# A minibinder against release factor glutamine methyltransferase

The binder covered a patch of release factor glutamine methyltransferase made up of one face of a helix, the exposed edge of a neighbouring β-strand and the loop between them. The starting design, a 65-residue minibinder, met this surface mainly with its first helix and first strand. All structures and effects on binding described here came from computation, and none was measured in an experiment.

Target sequence: MRVISGKAKGHKLKTIEGFQTRPTTDRIKETLFNMIAFDLPQCQFLDLFSGSGAIGIEALSRGAQQCIFVEKSKKACEIIIENLEHTKLQQYAVLLQKDVEEALSLLKLQQKKFDIIFLDPPYQSVLAEEVCSKIVEYGLLKQQGYIIWERSAQIQRKEICGLNMVKEKNYKTTVMTFLALEEKEV

Starting design: MALTLAEVYKIRQKKGIVGEIQFKKLSEDRWLLIFIDEKNNQYDYELEEDEEGKYKLLKEEKIPN

Backbone model:
Amino acid sequence: MRVISGKAKGHKLKTIEGFQTRPTTDRIKETLFNMIAFDLPQCQFLDLFSGSGAIGIEALSRGAQQCIFVEKSKKACEIIIENLEHTKLQQYAVLLQKDVEEALSLLKLQQKKFDIIFLDPPYQSVLAEEVCSKIVEYGLLKQQGYIIWERSAQIQRKEICGLNMVKEKNYKTTVMTFLALEEKEV
Amino acid sequence: MALTLAEVYKIRQKKGIVGEIQFKKLSEDRWLLIFIDEKNNQYDYELEEDEEGKYKLLKEEKIPN
């Protein structure tokens, strides 16, 4: 795994060994970031279920103003910090060693709002739908922002109150779903 | 002793300082590492970065609530 573009282009990132998780490949990461490239400069980025931090680090490399990384695993957090140090991007990072529900509650209390929220939860579409519902409930997404949900193609997407699917990209076994706030009369 | 940032993090973890971590660059070779634990206690660590990218702890401070 390596940083594809931006300030840290070409730096090799450590990965999490021995886990049975669905990893984002370099090819899928490149395709994703090419689609969102114009939204990244100066954006507030949230990387939920961060793993090795590869997604959030790519966003920072391409000009995100800040990335908040959420990761419960002690070992994964160590790897995120190693990768941030190696890429020299740590000054733009906040790391929350918490489960996602605790992190979202904290971010609500801090009145944080994000331009882009990425999630790739392990193994469960139900968890992703719950996380998206809390993002809406807690007001964590900016009006022009969007959620990117990476899921297995075998997982059927359900409607989420307050969110519209605005784009979906299908790769053989993986789907990237873009969700935006429903427009409401003010 | 000169440490990597991950080694600094591991030492704080062993002391039970778990939660939020932020990094501020103070100057070319100076960093402020901010830990906020689960009880909302803040710990500031001022670090000096050497030419090899290793860190030496200069000052540790618990910030009053």
């Amino acid at each position: 795994m390596r940083v594809i573009s931006g300030k840290a282009k070409g730096h090799k990132l450590k990965t999490i060994e021995g886990f049975q998780t669905r990893p984002t490949t370099d090819r899928i990461k490149e395709t994703l970031f090419n689609m969102i490239a114009f939204d990244l400069p100066q954006c507030q980025f949230l990387d939920l279920f961060s793993g090795s931090g590869a997604i959030g680090i790519e966003a920072l490399s391409r000009g995100a103003q800040q990335c908040i990384f959420v990761e419960k695993s002690k070992k994964a957090c160590e790897i995120i910090i190693e990768n941030l140090e190696h890429t020299k991007l740590q000054q733009y990072a906040v790391l929350l060693q918490k489960d996602v529900e605790e992190a979202l509650s904290l971010l609500k209390l801090q009145q944080k709002k994000f331009d882009i929220i990425f999630l790739d939860p392990p193994y469960q579409s139900v968890l992703a739908e719950e996380v998206c519902s809390k993002i809406v409930e807690y007001g964590l997404l900016k009006q022009q922002g969007y959620i990117i949900w990476e899921r297995s193609a075998q997982i059927q997407r359900k409607e989420i109150c307050g969110l519209n699917m605005v784009k979906e990209k299908n790769y053989k076994t993986t789907v990237m779903t873009f969700l935006a706030l429903e427009e409401k009369e003010v | 002793m000169a440490l990597t940032l991950a080694e600094v993090y591991k030492i704080r973890q062993k002391k039970g300082i778990v939660g939020e971590i932020q990094f501020k660059k103070l100057s070319e070779d100076r960093w402020l590492l901010i830990f906020i634990d689960e009880k909302n206690n803040q710990y500031d660590y001022e670090l000096e970065e050497d030419e090899e990218g290793k860190y030496k702890l200069l000052k540790e401070e618990k910030i009053p609530n």

The binder's first helix lay along the target helix, placing Leu5, Ala6, Tyr9, Lys10 and Gln13 against the stretch from target Lys74 to Glu85. Its first strand paired with the target strand through backbone hydrogen bonds, from binder Gly19 to target Gln97 and from binder Ile21 to target Leu95. Binder Phe23 and Trp31 rested on the target loop around Gln90. Each variant was made from, and compared with, the best design up to that point, called the template.

## 1. Ile21 to Val

Changing Ile21 to Val, in the binder's first strand, was predicted to be beneficial. Valine kept both the backbone hydrogen bond and the packing with target Leu95, and binder Tyr9 gained a contact with that same leucine. Both side chains are β-branched and suit a strand, but valine is one carbon smaller and may have let its neighbours settle closer to the target. This variant became the template.

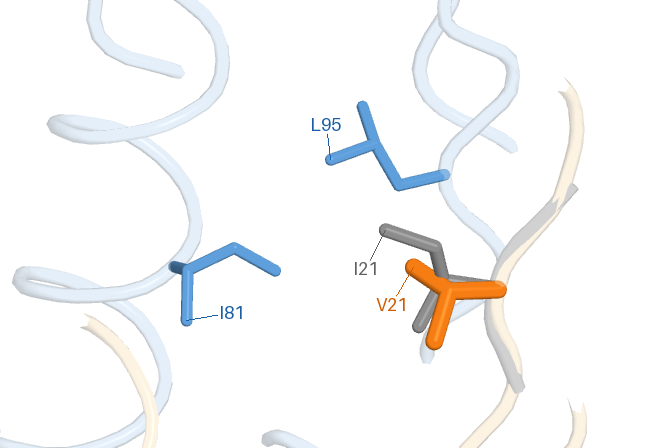
Ile21 to Val beside target Ile81 and Leu95, with the old side chain in gray, the new one in orange and target residues in blue. Only one of the repeated predictions is pictured each time, with dashes for its possible hydrogen bonds; the description keeps to bonds found in a majority of the models.

## 2. Phe23 to Tyr

The edit of Phe23 to Tyr, further along the strand, was predicted to be severely deleterious. The phenylalanine had lain against target Ile81 and Gln90, whereas the tyrosine variant could not be placed reliably on the target. There were thus no new contacts to interpret, though the added hydroxyl may have lacked room or a hydrogen-bond partner at this partly hydrophobic site. Phe23 stayed.

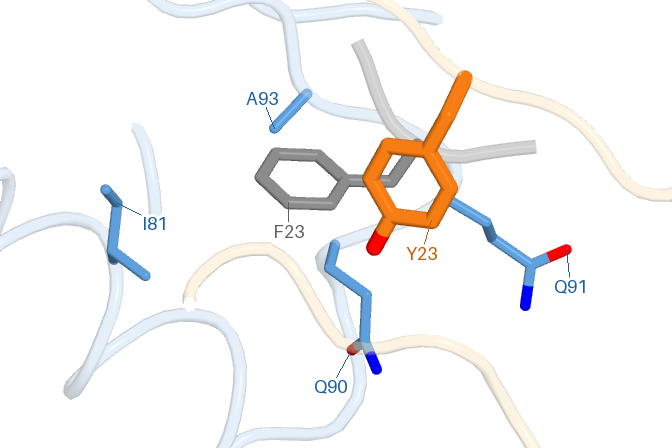
Phe23 to Tyr, with target Ile81, Gln90, Gln91 and Ala93.

## 3. Gly19 to Ser

At the start of the first strand, Gly19 to Ser was predicted to strengthen binding. The backbone hydrogen bond to target Gln97 persisted, and neighbouring binder Val18 went from resting against Gln97 to hydrogen-bonding with it through the backbone. Binder Tyr9 lost its contact with target Leu95. Serine added no contact of its own, so the benefit may have come from steadying the strand with a residue less flexible than glycine. The template now carried Ser19 and Val21.

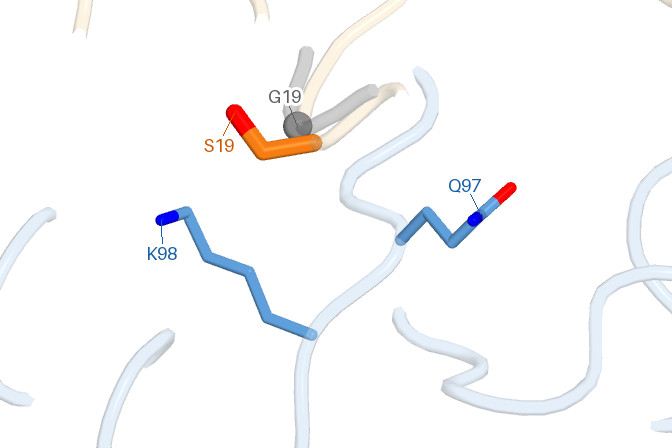
Gly19 to Ser next to target Gln97 and Lys98.

## 4. Tyr55 to Phe

Tyr55 to Phe, in the binder's fourth strand, was predicted to be neutral. Tyrosine had only grazed target Glu85 and Gln90, and phenylalanine grazed Glu85 alone. The hydroxyl apparently contributed little at the rim of the interface, and the edit was not carried forward.

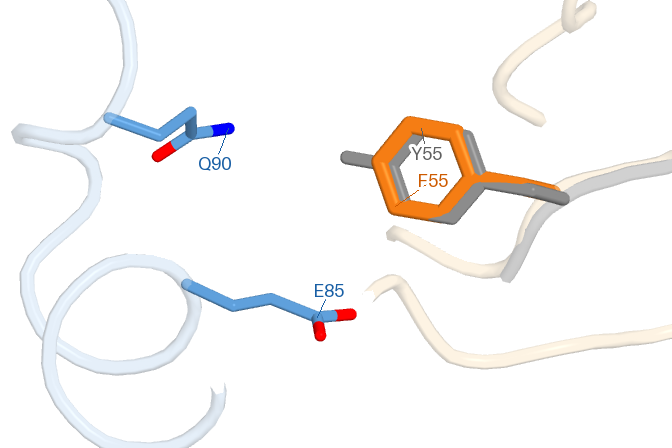
Tyr55 to Phe, shown with target Glu85 and Gln90.

## 5. Val18 to Leu

In the loop leading into the first strand, Val18 to Leu was predicted to be tolerated, without any gain. Either residue made a backbone hydrogen bond to target Gln97. Because that bond used the binder's main chain, a longer side chain probably had little to add. The template kept Val18.

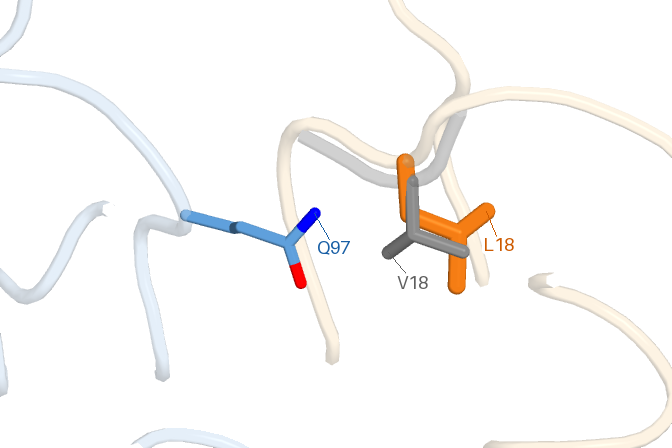
Val18 to Leu near target Gln97.

## 6. Ile17 to Glu

Predicted binding was essentially unchanged by Ile17 to Glu, in the same loop. Isoleucine had brushed target Gln97, and glutamate found no consistent partner. Binder Ser19 gained a hydrogen bond to target Lys98 while binder Val18 lost its bond to Gln97, changes that may have offset each other. The edit was not retained.

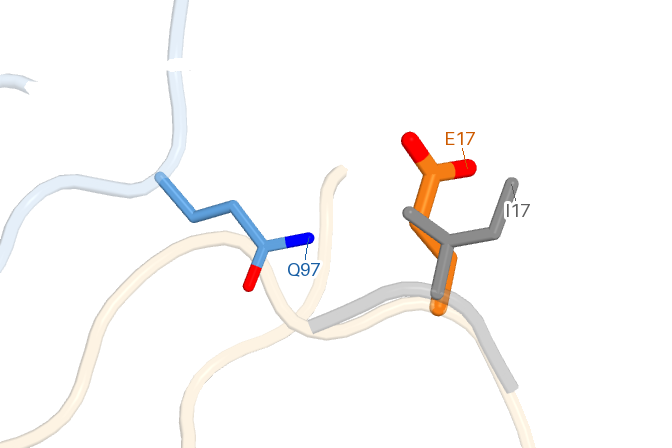
Ile17 to Glu, with target Gln97 alongside.

## 7. Phe23 to Met

Changing Phe23 to Met was predicted to weaken binding. Methionine still reached target Gln90 but no longer touched target Ile81. Although hydrophobic, its slim, flexible chain seemed unable to span the target's helix and loop as the flat ring had. Phe23 remained in the template.

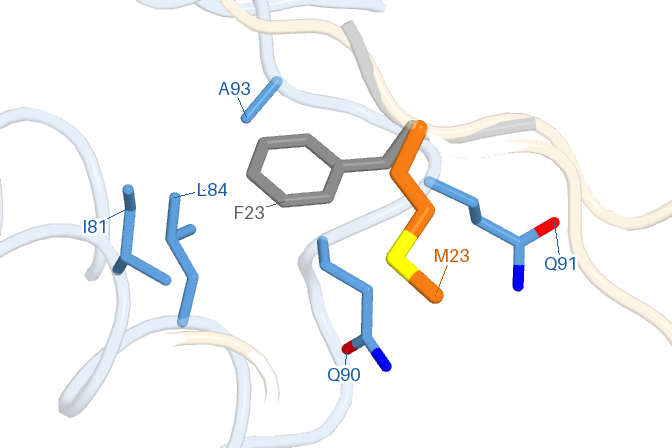
Phe23 to Met among target Ile81, Leu84, Gln90, Gln91 and Ala93.

## 8. Tyr9 to Arg

In the middle of the binder's first helix, Tyr9 to Arg was predicted to be highly damaging. Arginine preserved the contact with target Ile81 and a hydrogen bond to target Gln97, but lost the packing against target Glu78. Binder Lys10 also came away from Glu78, and binder Val18 lost its bond to Gln97. A flexible, charged side chain was probably a poor substitute for a ring beside the nonpolar Ile81, even with an acidic residue nearby. The template was unchanged.

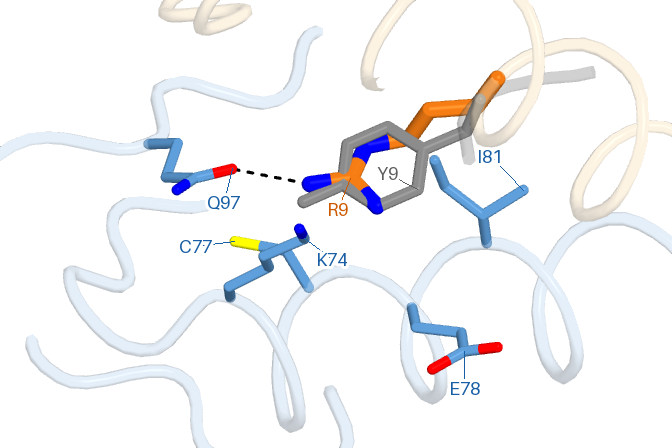
Tyr9 to Arg facing target Lys74, Cys77, Glu78, Ile81 and Gln97.

## 9. Glu20 to Gln

The first-strand edit Glu20 to Gln was predicted to be neutral. Glutamine lay across target Val94 and Leu96 just as glutamate had. The two have nearly the same shape, which suggested that this contact did not need the negative charge. Glu20 was kept.

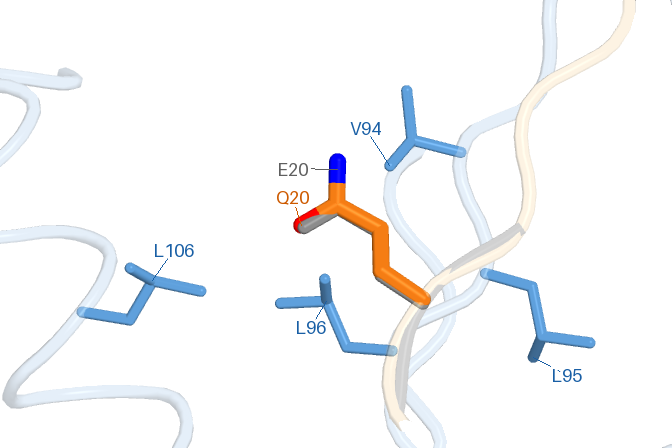
Glu20 to Gln, with target Val94, Leu95, Leu96 and Leu106.

## 10. Tyr9 to Ile

Tyr9 to Ile was predicted to weaken binding greatly. Isoleucine held on to target Ile81 but reached neither Glu78 nor Gln97. Elsewhere, binder Val18 lost its bond to Gln97 and binder Val21 its packing against target Leu95, and a new hydrogen bond from binder Tyr55 to target Gln90 did not compensate. Hydrophobicity alone appeared insufficient, perhaps because a short, branched side chain covers less of the target helix than a ring. The edit was dropped.

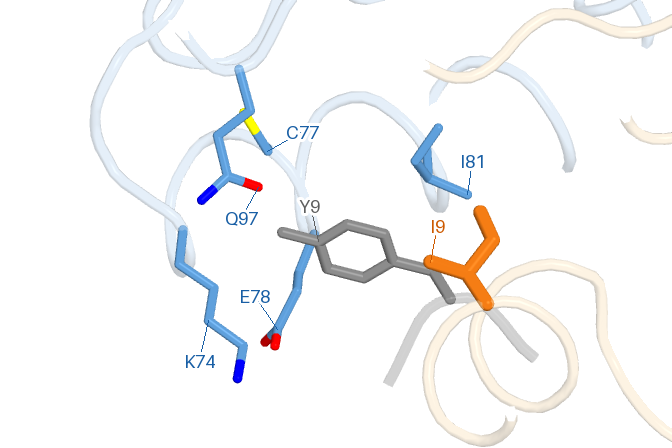
Tyr9 to Ile opposite target Lys74, Cys77, Glu78, Ile81 and Gln97.

## 11. Tyr9 to Phe

At the same position, Tyr9 to Phe was predicted to be tolerated, leaving the variant level with the template. Phenylalanine gave up the hydrogen bond to target Gln97, but kept the packing against Glu78 and Ile81 and added Cys77. Arginine had kept that hydrogen bond and fared far worse, so the aromatic ring, more than the hydroxyl, seemed to be what mattered. The template retained Tyr9.

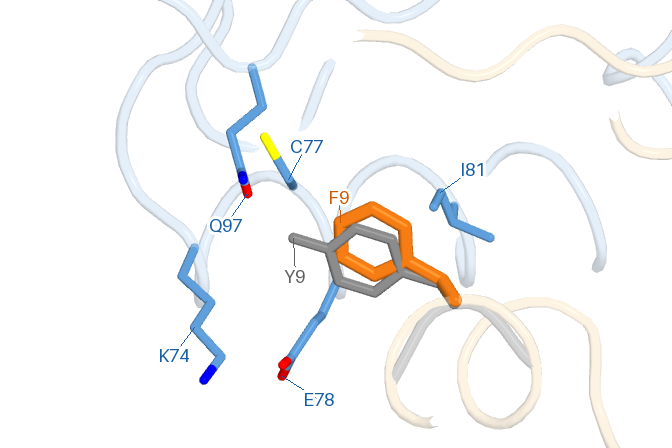
Tyr9 to Phe beside target Lys74, Cys77, Glu78, Ile81 and Gln97.

## 12. Glu20 to Val

A neutral effect was predicted for Glu20 to Val. The shorter side chain touched target Leu96 but no longer Val94, while binder Ser19 picked up a hydrogen bond to target Lys98. That bond, or valine's preference for strands, may have made up for the lost contact. The edit was not carried forward.

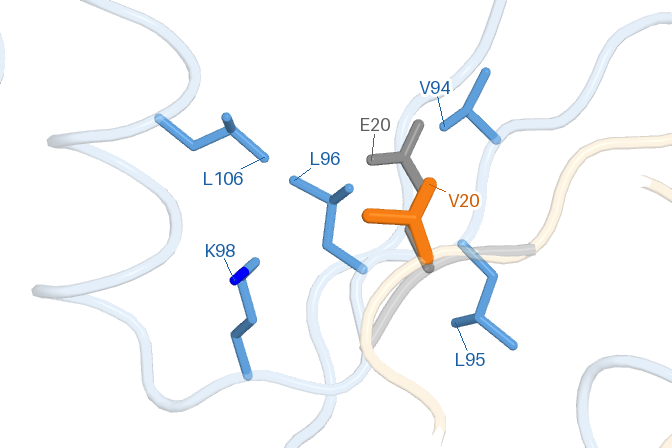
Glu20 to Val, with target Val94, Leu95, Leu96, Lys98 and Leu106.

## 13. Leu5 to Arg

Near the start of the first helix, Leu5 to Arg was predicted to be strongly deleterious. Like leucine, arginine made a backbone hydrogen bond to target Glu85 and sat against Glu85 and Gln90, so the contacts did not explain the loss. One possibility is that leucine filled a sheltered space where a charge was costly to bury. Leu5 stayed.

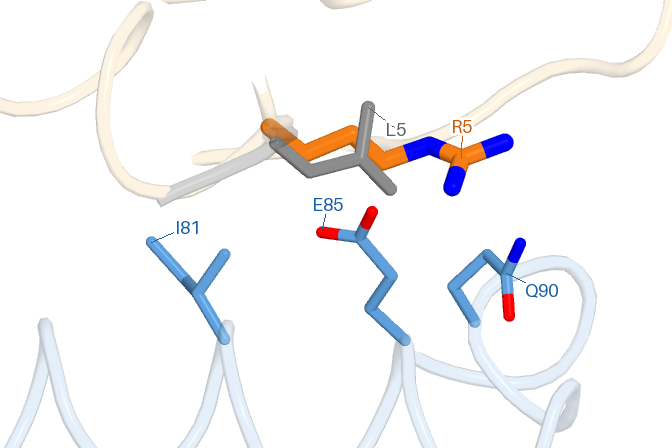
Leu5 to Arg near target Ile81, Glu85 and Gln90.

## 14. Gln22 to Val

Gln22 to Val, in the first strand, was predicted to make little difference to binding. Both residues leaned on target Val94, suggesting that the contact needed only some aliphatic surface and not the glutamine's amide. The template kept Gln22.

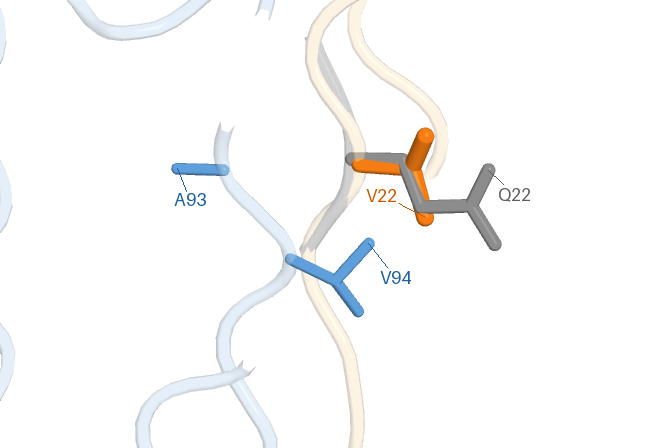
Gln22 to Val alongside target Ala93 and Val94.

## 15. Glu20 to Asp

Shortening Glu20 to Asp was predicted to be damaging. Aspartate kept target Leu96, lost Val94, and formed both a salt bridge with Lys98 and a hydrogen bond to the backbone of Gln97. Binder Tyr9 gained packing against target Leu95, as did binder Val18 against Gln97, but the backbone hydrogen bonds from Val18 and Ser19 to Gln97 both disappeared. Aspartate favors strands poorly and may have competed for the target backbone, costing more in strand pairing than its new contacts returned. Glu20 remained.

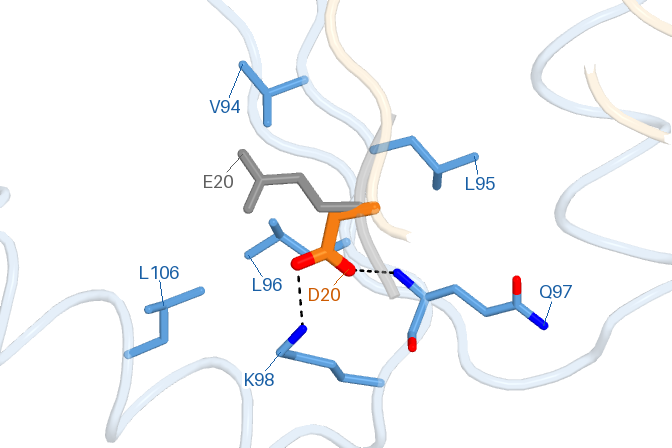
Glu20 to Asp, with target Val94 through Lys98 and Leu106.

## 16. Val21 to Glu

The edit of Val21 to Glu was predicted to weaken binding severely. Valine had packed against target Leu95 and paired with its backbone, but with glutamate no dependable binding arrangement emerged. A likely reason is the cost of burying a carboxylate against leucine in the middle of the paired strands. The template kept Val21.

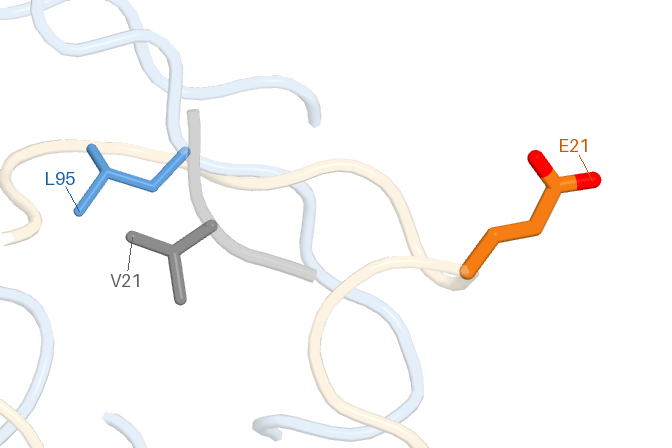
Val21 to Glu near target Leu95, with the variant laid onto the template's pose.

## The final design

The best design overall was variant 3, which carried Ile21 to Val and Gly19 to Ser. It was predicted to bind far better than the starting design, and its interface was modelled with confidence.

Final design: MALTLAEVYKIRQKKGIVSEVQFKKLSEDRWLLIFIDEKNNQYDYELEEDEEGKYKLLKEEKIPN

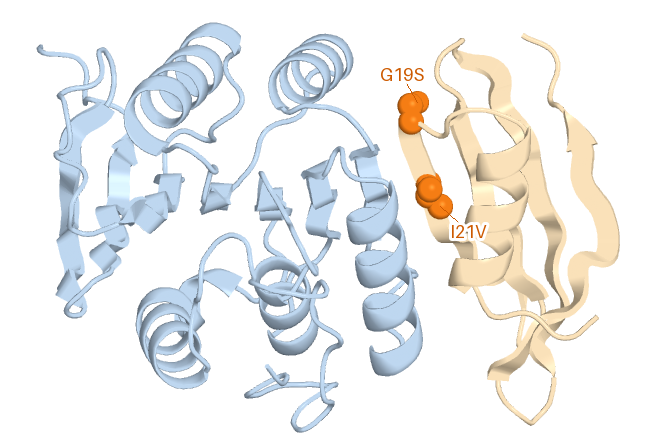
The whole final complex, with the target in pale blue, the binder in pale orange and the side chains that differ from the start, Ser19 and Val21, as orange spheres.

## What this target wants from a binder

The predictions favored a binder that paired its backbone with target Leu95 and Gln97 and covered the nonpolar surface around target Ile81 and Leu95. In the binder's strand, this meant serine over glycine at position 19, a small hydrophobic residue at 21, where valine did best, and phenylalanine at 23. In its helix, they favored leucine over arginine at position 5 and an aromatic ring, tyrosine or phenylalanine, at 9.

Binder positions 17, 18, 22 and 55 each accepted the one substitution tried, and position 20 took glutamate, glutamine or valine equally well. The predictions argued against arginine at 5 or 9, isoleucine at 9, glutamate at 21, and tyrosine or methionine at 23. They also disfavored aspartate at 20, where a new salt bridge came with a loss of backbone pairing.